Nanobody design against an OmpA family protein

The target is an OmpA family protein from Ferrimonas sediminum.

Target sequence: MAILKEVAQRLKHNPRAIAVTGHTDDRGSASYNQQLGLARADSASRALAEMGVDESKLDSSSAGESQPWKSNDSSEGRAANRRVEIRRD

Starting nanobody, numbered sequentially along the chain: EVQLVESGGGLVQPGGSLRLSCAASGFTISDYTLAWFRQAPGKEREGVSGINLRLGFTYYADSVKGRFTISSDNAKNTVYLQMNSLRPEDTAVYYCARLQPGYSRGLRAKLYDYWGKGTLVTVSS

This is the structural model for those sequences.
Amino acid sequence: MAILKEVAQRLKHNPRAIAVTGHTDDRGSASYNQQLGLARADSASRALAEMGVDESKLDSSSAGESQPWKSNDSSEGRAANRRVEIRRD
Amino acid sequence: EVQLVESGGGLVQPGGSLRLSCAASGFTISDYTLAWFRQAPGKEREGVSGINLRLGFTYYADSVKGRFTISSDNAKNTVYLQMNSLRPEDTAVYYCARLQPGYSRGLRAKLYDYWGKGTLVTVSS
């Protein structure tokens, strides 16, 4: 929450697009995980908009399970993969 | 074949209202995000508003927030843009477009894979 508020403050004046990408672990089907990643990205984008980020700059997408950050073989790795990435374009 | 057909454009005085329609065929709008874009003469096409019908939310460019409302009638497979408090700077050709499936929202034109031919809105005295 506090980290997202800081990100929103820095992004309010950003003239470029902001890519919000949702990620999952590898449990469940690929199509299910694609939709779950989208929901995560949308929740983050909605929060950024509520904190003052111009919605015209927010692109929400999903990588599903396809871009793991850590190994999916452990519960800790799977938890790390359940994430949202926010990048300036 | 996917088609998007805009209608409802016309001439309106500043402060007036207009409702645009986007009739979709070849797909069911309830599974997609659709959006309105506009392009004024000599300017780049810009995003106006979008509606994600699968997840049930709307979003707007700051320049139209509070004045424009995007909505849908799923039974008619149609999306609408209600435009109130119109200003001369809203004059443009308005386009309906469908967002590519890997995204749930966005107002950059490159994210959209199908486009209508547009309907002209002129706001002038």

All structures and outcomes here are computer predictions, untested by experiment.

Problem: In the binder's CDR3, Y103 lies against target D59 and S61, and S104 hydrogen-bonds to target D42. Binder R105 rests on target S45 and S60 and forms a salt bridge with E55, and both S104 and R105 pair backbones with S60. Do Y103→F, S104→N and R105→K confer improved predicted recognition?

Solution: No, predicted recognition worsens sharply, and no reliable pose emerges. Lysine keeps the charge but may lack arginine's reach, though any of the mutations could be responsible. The starting design remains the reference.

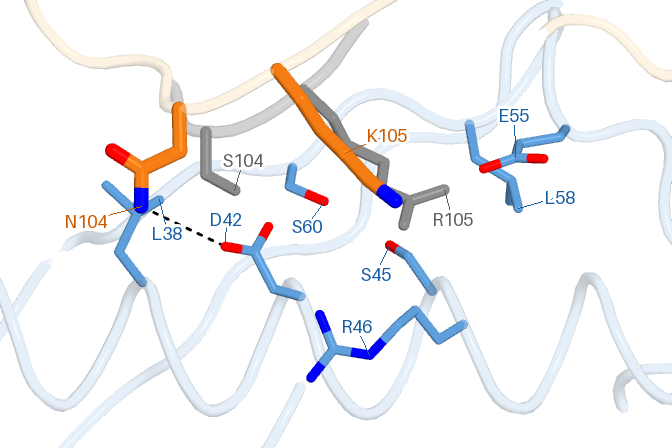
R105→K and S104→N near target D42, E55 and S60, with old side chains gray, new ones orange and target residues blue. Throughout, dashed lines are the polar contacts of just the one model drawn; only those that persist from model to model count as bonds in the text.

Problem: Binder Y59, in CDR2, leans on target E55. Is the Y59→W design expected to hold the target more tightly?

Solution: Seemingly not; its predicted grip loosens and its placement becomes uncertain. The larger ring may fit poorly in these surroundings.

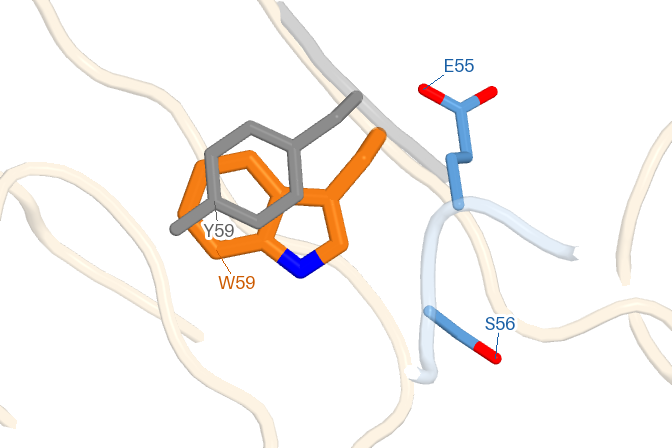
Y59→W beside target E55 and S56.

Problem: Binder R54, in CDR2, hydrogen-bonds to Q35 on a target helix, while R105 bridges to target E55. Is binding predicted to be better with R54→Q and R105→L?

Solution: No, much worse, with no dependable pose. Leucine cannot form the salt bridge, a plausible cause that this pair does not isolate.

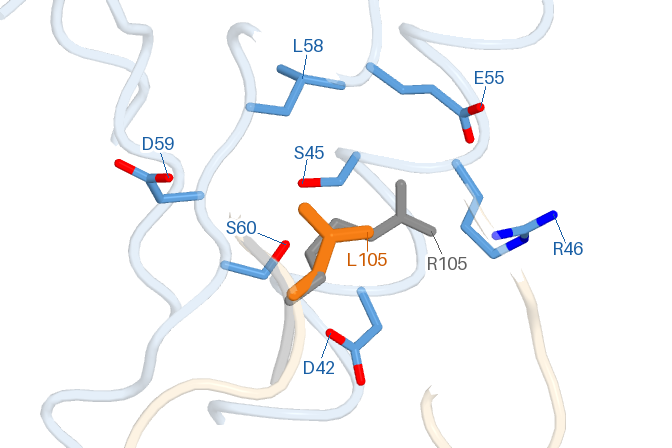
R105→L near target S45, E55 and S60.

Problem: Binder R54, F57 and R105 contact target Q35, D42 and E55, respectively. Would dropping the design with R54→F, F57→Y and R105→F mean missing a better predicted binder?

Solution: No, drop it; predicted binding declines steeply and the pose is unresolved. Losing positive charge against an acidic surface may contribute, as may the new hydroxyl at 57.

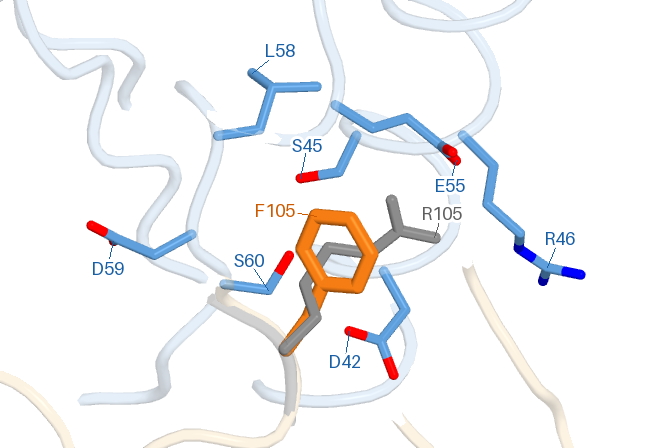
R105→F near target D42, E55 and S60.

Problem: Binder Y59 touches target E55. In CDR3, L107 touches target S56, and K110 has no lasting contact. Are Y59→W, L107→S and K110→S tolerated without loss of predicted affinity?

Solution: Yes, and predicted affinity even improves, making this the reference. W59 covers target E55 and S56, while S107 meets K57 and hydrogen-bonds to D59 through both side chain and backbone. Binder Y60 and K65 let go of target E55, and Y103 leaves D59. Since Y59→W alone does harm, its companions evidently matter. A small polar serine suits the exposed aspartate, but its share of the gain is unproven.

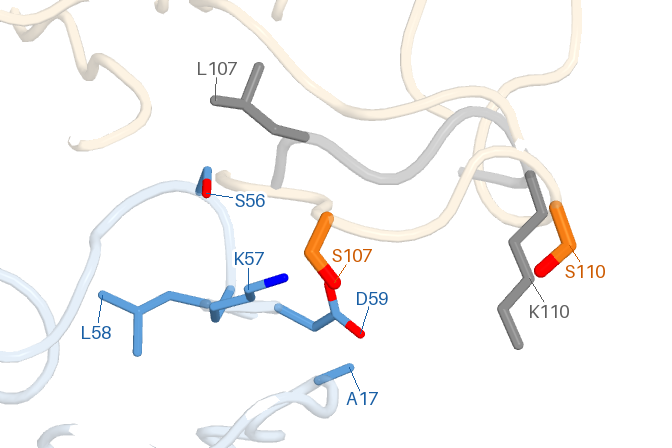
L107→S and K110→S, with target S56, K57 and D59.

Problem: Binder S104 and R105 pair backbones with S60 on a target strand, and R105 now bridges to both D42 and E55. Binder G106 grazes target L58 and D59. Do S104→N, R105→S and G106→W confer improved predicted recognition?

Solution: No, predicted recognition worsens greatly, leaving no credible pose. Lost salt bridges and a bulky ring beside the strand are both possible causes.

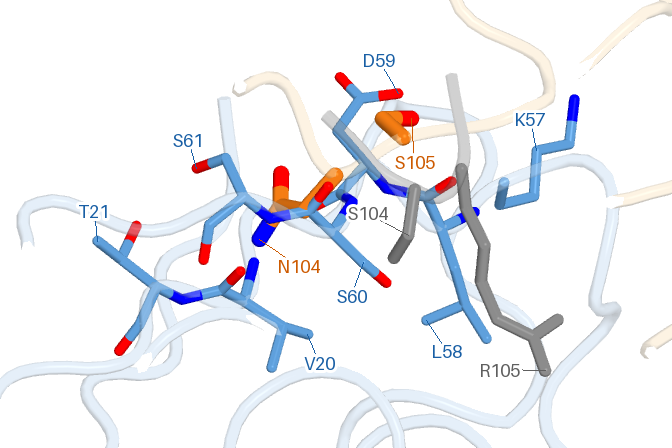
R105→S and S104→N overlaid on the reference pose, near target L58, D59 and S60.

Problem: Binder R54 hydrogen-bonds to target Q35. Is the R54→K design expected to hold on more tightly?

Solution: Seemingly not; its predicted grip stays similar. Lysine makes no persistent contact, suggesting that the bond to Q35 is worth little. The reference keeps R54.

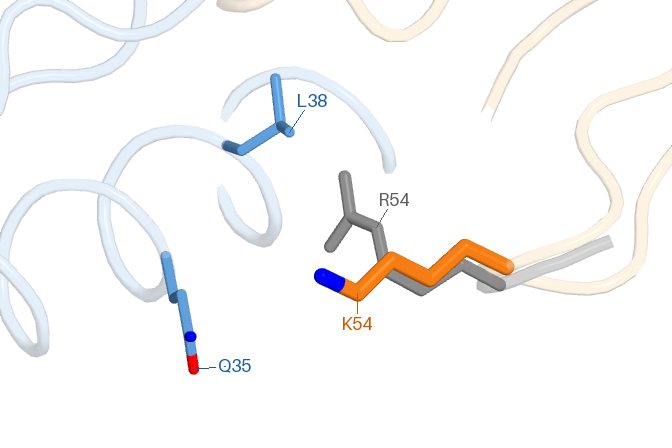
R54→K near target Q35 and L38.

Problem: R54→P removes the same binder arginine's hydrogen-bonding group along with its charge. Is binding predicted to be better?

Solution: No, about the same, so the reference stands. Proline has no stable contact, while binder Y60 and Y103 regain target E55 and D59. Position 54 appears permissive.

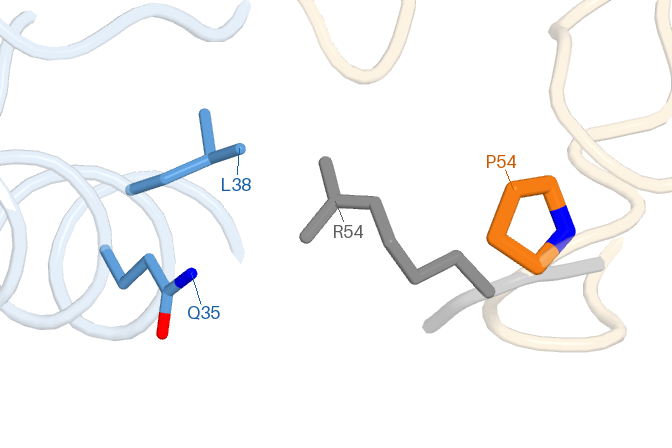
R54→P near target Q35 and L38.

Problem: In the reference, binder S104 holds the target only by a backbone hydrogen bond with S60. Would dropping S104→L mean missing a better predicted binder?

Solution: Yes, keep it; predicted binding improves, and it becomes the reference. Leucine retains the backbone bond and reaches target L38 and D42, probably covering nonpolar helix surface that serine leaves open.

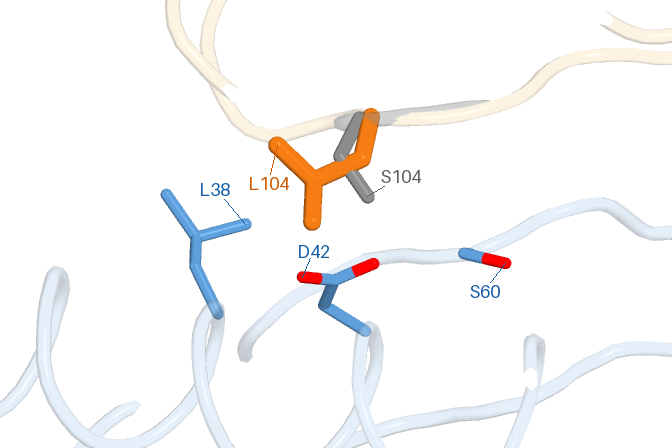
S104→L with target L38, D42 and S60.

Problem: Binder R105 bridges to target E55, G106 skims L58 and D59, and L111 in CDR3 rests on D59. Are R105→F, G106→R and L111→K tolerated without loss of predicted affinity?

Solution: No, much predicted affinity is lost, and the binder has no clear placement. New positive charges nearby do not rescue a design lacking R105, perhaps because geometry matters more than net charge.

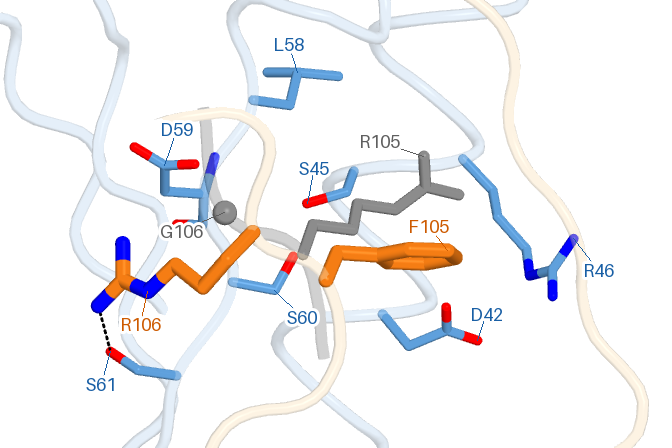
R105→F and G106→R near target L58, D59 and S60.

Problem: Binder G106 only brushes target L58 and D59. Does G106→H alone confer improved predicted recognition?

Solution: No, predicted recognition worsens drastically, without a trustworthy pose. Sparse contact need not mean spare room: glycine may let the loop approach the strand or bend as other residues cannot.

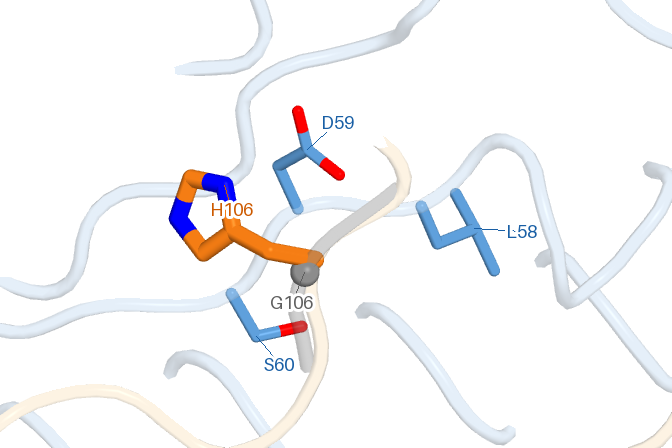
G106→H beside target L58, D59 and S60.

Problem: Binder F57 now lies against R46 on the target helix. Is the F57→Y design expected to hold on more tightly?

Solution: Seemingly not; its predicted grip loosens greatly. Tyrosine still meets R46, so the contacts do not explain the loss. Burying its hydroxyl could be costly.

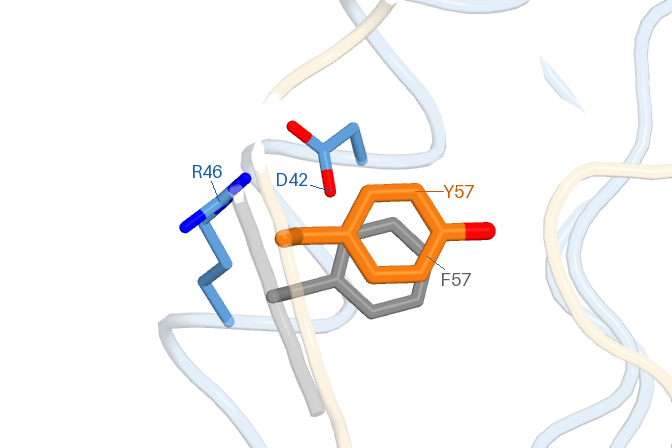
F57→Y near target D42 and R46.

Problem: G106→K puts a positive charge where the binder's glycine grazes target L58 and acidic D59. Is binding predicted to be better?

Solution: No, far worse, and no convincing pose forms. A flexible chain fares as poorly as histidine's ring, supporting a need for glycine's size or backbone freedom.

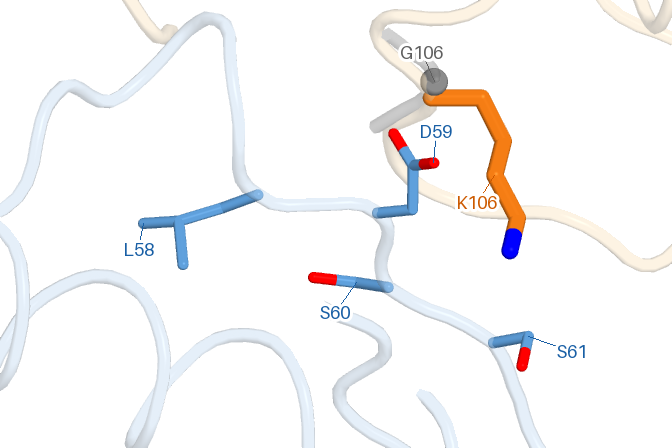
G106→K beside target L58, D59 and S60.

Problem: Binder L55, in CDR2, hydrogen-bonds through its backbone to target R46. Would dropping L55→F mean missing a better predicted binder?

Solution: Yes, keep it as the new reference; predicted binding is better. Phenylalanine preserves that bond and settles against target L38 and D42, while binder R54 bonds to Q35. The broad ring probably extends the helix coverage that L104 provides.

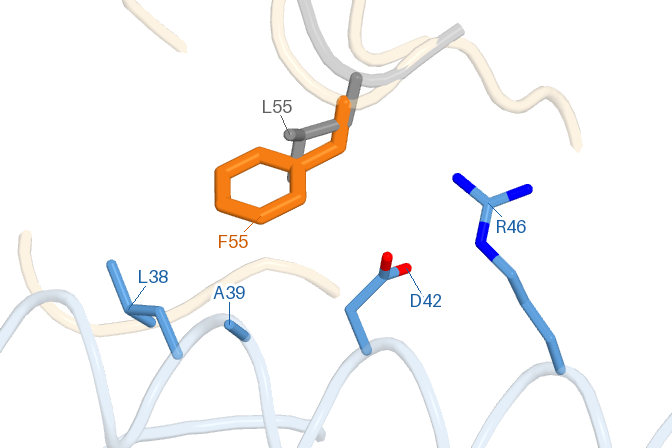
L55→F with target L38, A39, D42 and R46.

Problem: Binder S107 touches target K57 and hydrogen-bonds to D59, on which binder L111 also rests. Are S107→W and L111→F tolerated without loss of predicted affinity?

Solution: No, predicted affinity falls heavily, and the pose is in doubt. The rings may crowd D59, and serine's hydroxyl is gone, but their effects cannot be separated.

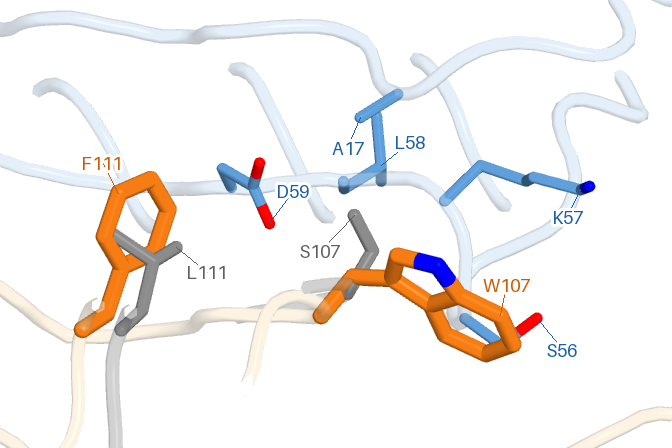
S107→W and L111→F near target K57, L58 and D59.

Problem: Binder S30, in CDR1, has no regular target contact, while L104 sits on target L38 and D42 and pairs backbones with S60. Do S30→T and L104→I confer improved predicted recognition?

Solution: Yes, predicted recognition improves, and both enter the reference. Isoleucine keeps these contacts and also nestles against S60, while binder F55 gains target A39 and Y103 regains D59. Its branch near the backbone may fit better between helix and strand, although an indirect effect of T30, still without a steady contact, remains possible.

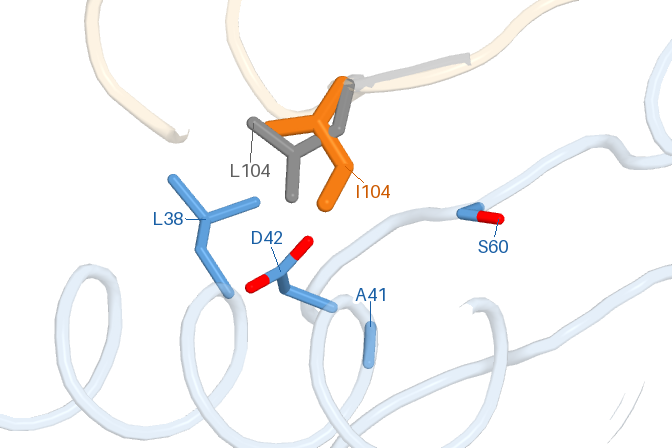
L104→I with target L38, A41, D42 and S60.

Problem: Binder F55 covers target L38, A39 and D42 and bonds to R46 through its backbone. Is the F55→W design expected to hold on more tightly?

Solution: Seemingly not; its predicted grip stays similar. Tryptophan makes the same contacts, while binder F57 slips off target R46. Phenylalanine appears large enough and stays.

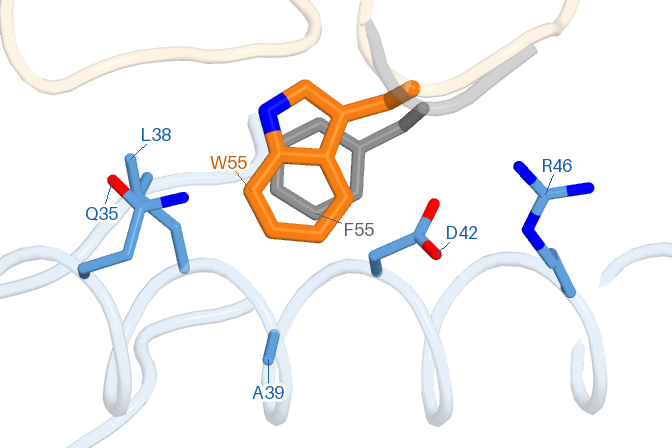
F55→W with target L38, A39, D42 and R46.

Problem: Binder S107 meets target K57 and hydrogen-bonds to D59 by side chain and backbone. Is binding predicted to be better with S107→Y?

Solution: No, much worse. Tyrosine adds contact with target A17 and S56 and a backbone bond with L58, but loses the side-chain bond to D59. Binder R105 also ends up near both target D42 and the like-charged R46. The lost bond or a shifted loop may outweigh the added contact.

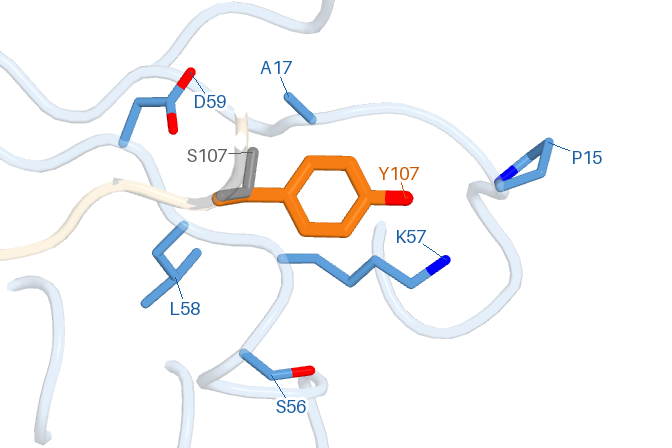
S107→Y near target A17, S56, K57 and D59.

Problem: Binder I104 touches target L38, D42 and S60, and S107 bonds to D59. Would dropping the design with I104→S and S107→L mean missing a better predicted binder?

Solution: No, drop it; predicted binding declines severely, with no secure pose. Restoring both starting residues presumably sacrifices helix packing and the serine's bond to D59 together.

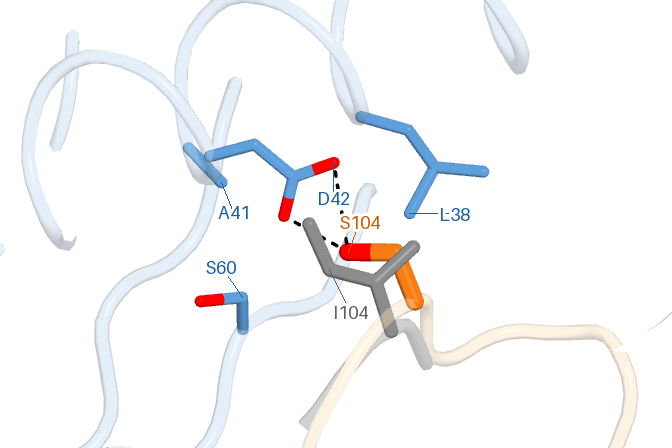
I104→S near target L38, D42 and S60.

The best design overall carries S30→T, L55→F, Y59→W, S104→I, L107→S and K110→S. It is predicted to bind far better than the start, with a confidently modelled interface.

Final sequence: EVQLVESGGGLVQPGGSLRLSCAASGFTITDYTLAWFRQAPGKEREGVSGINLRFGFTWYADSVKGRFTISSDNAKNTVYLQMNSLRPEDTAVYYCARLQPGYIRGSRASLYDYWGKGTLVTVSS

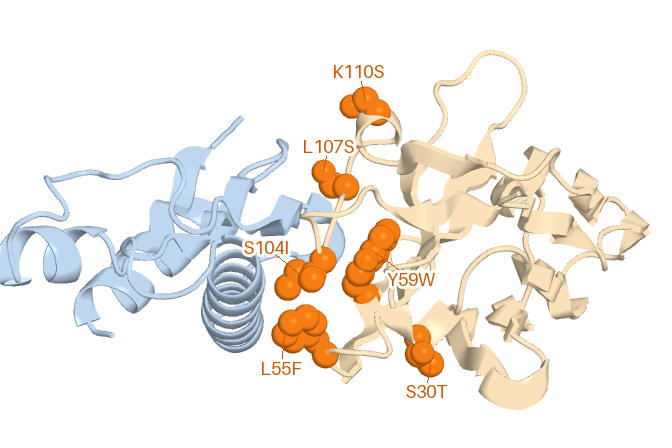
The final complex, with the target pale blue, the binder pale orange and the mutated side chains as orange spheres.

The predictions favor a binder whose CDR3 pairs backbones with the target strand at S60 and S62 while nonpolar side chains cover the helix around L38, A39 and D42. That coverage comes from isoleucine or leucine at binder 104 and phenylalanine or tryptophan at 55, with F57 against target R46. They also favor a small polar serine at 107 for target D59, supported by binder R108 and L111. Arginine at 105, bridging to target E55, seems important: every design replacing it fares far worse, though none changes it alone. Binder 54 is forgiving, and W59 is favored only in company with S107 and S110. The predictions argue against replacing G106, putting tyrosine at 57 or placing large rings at 107.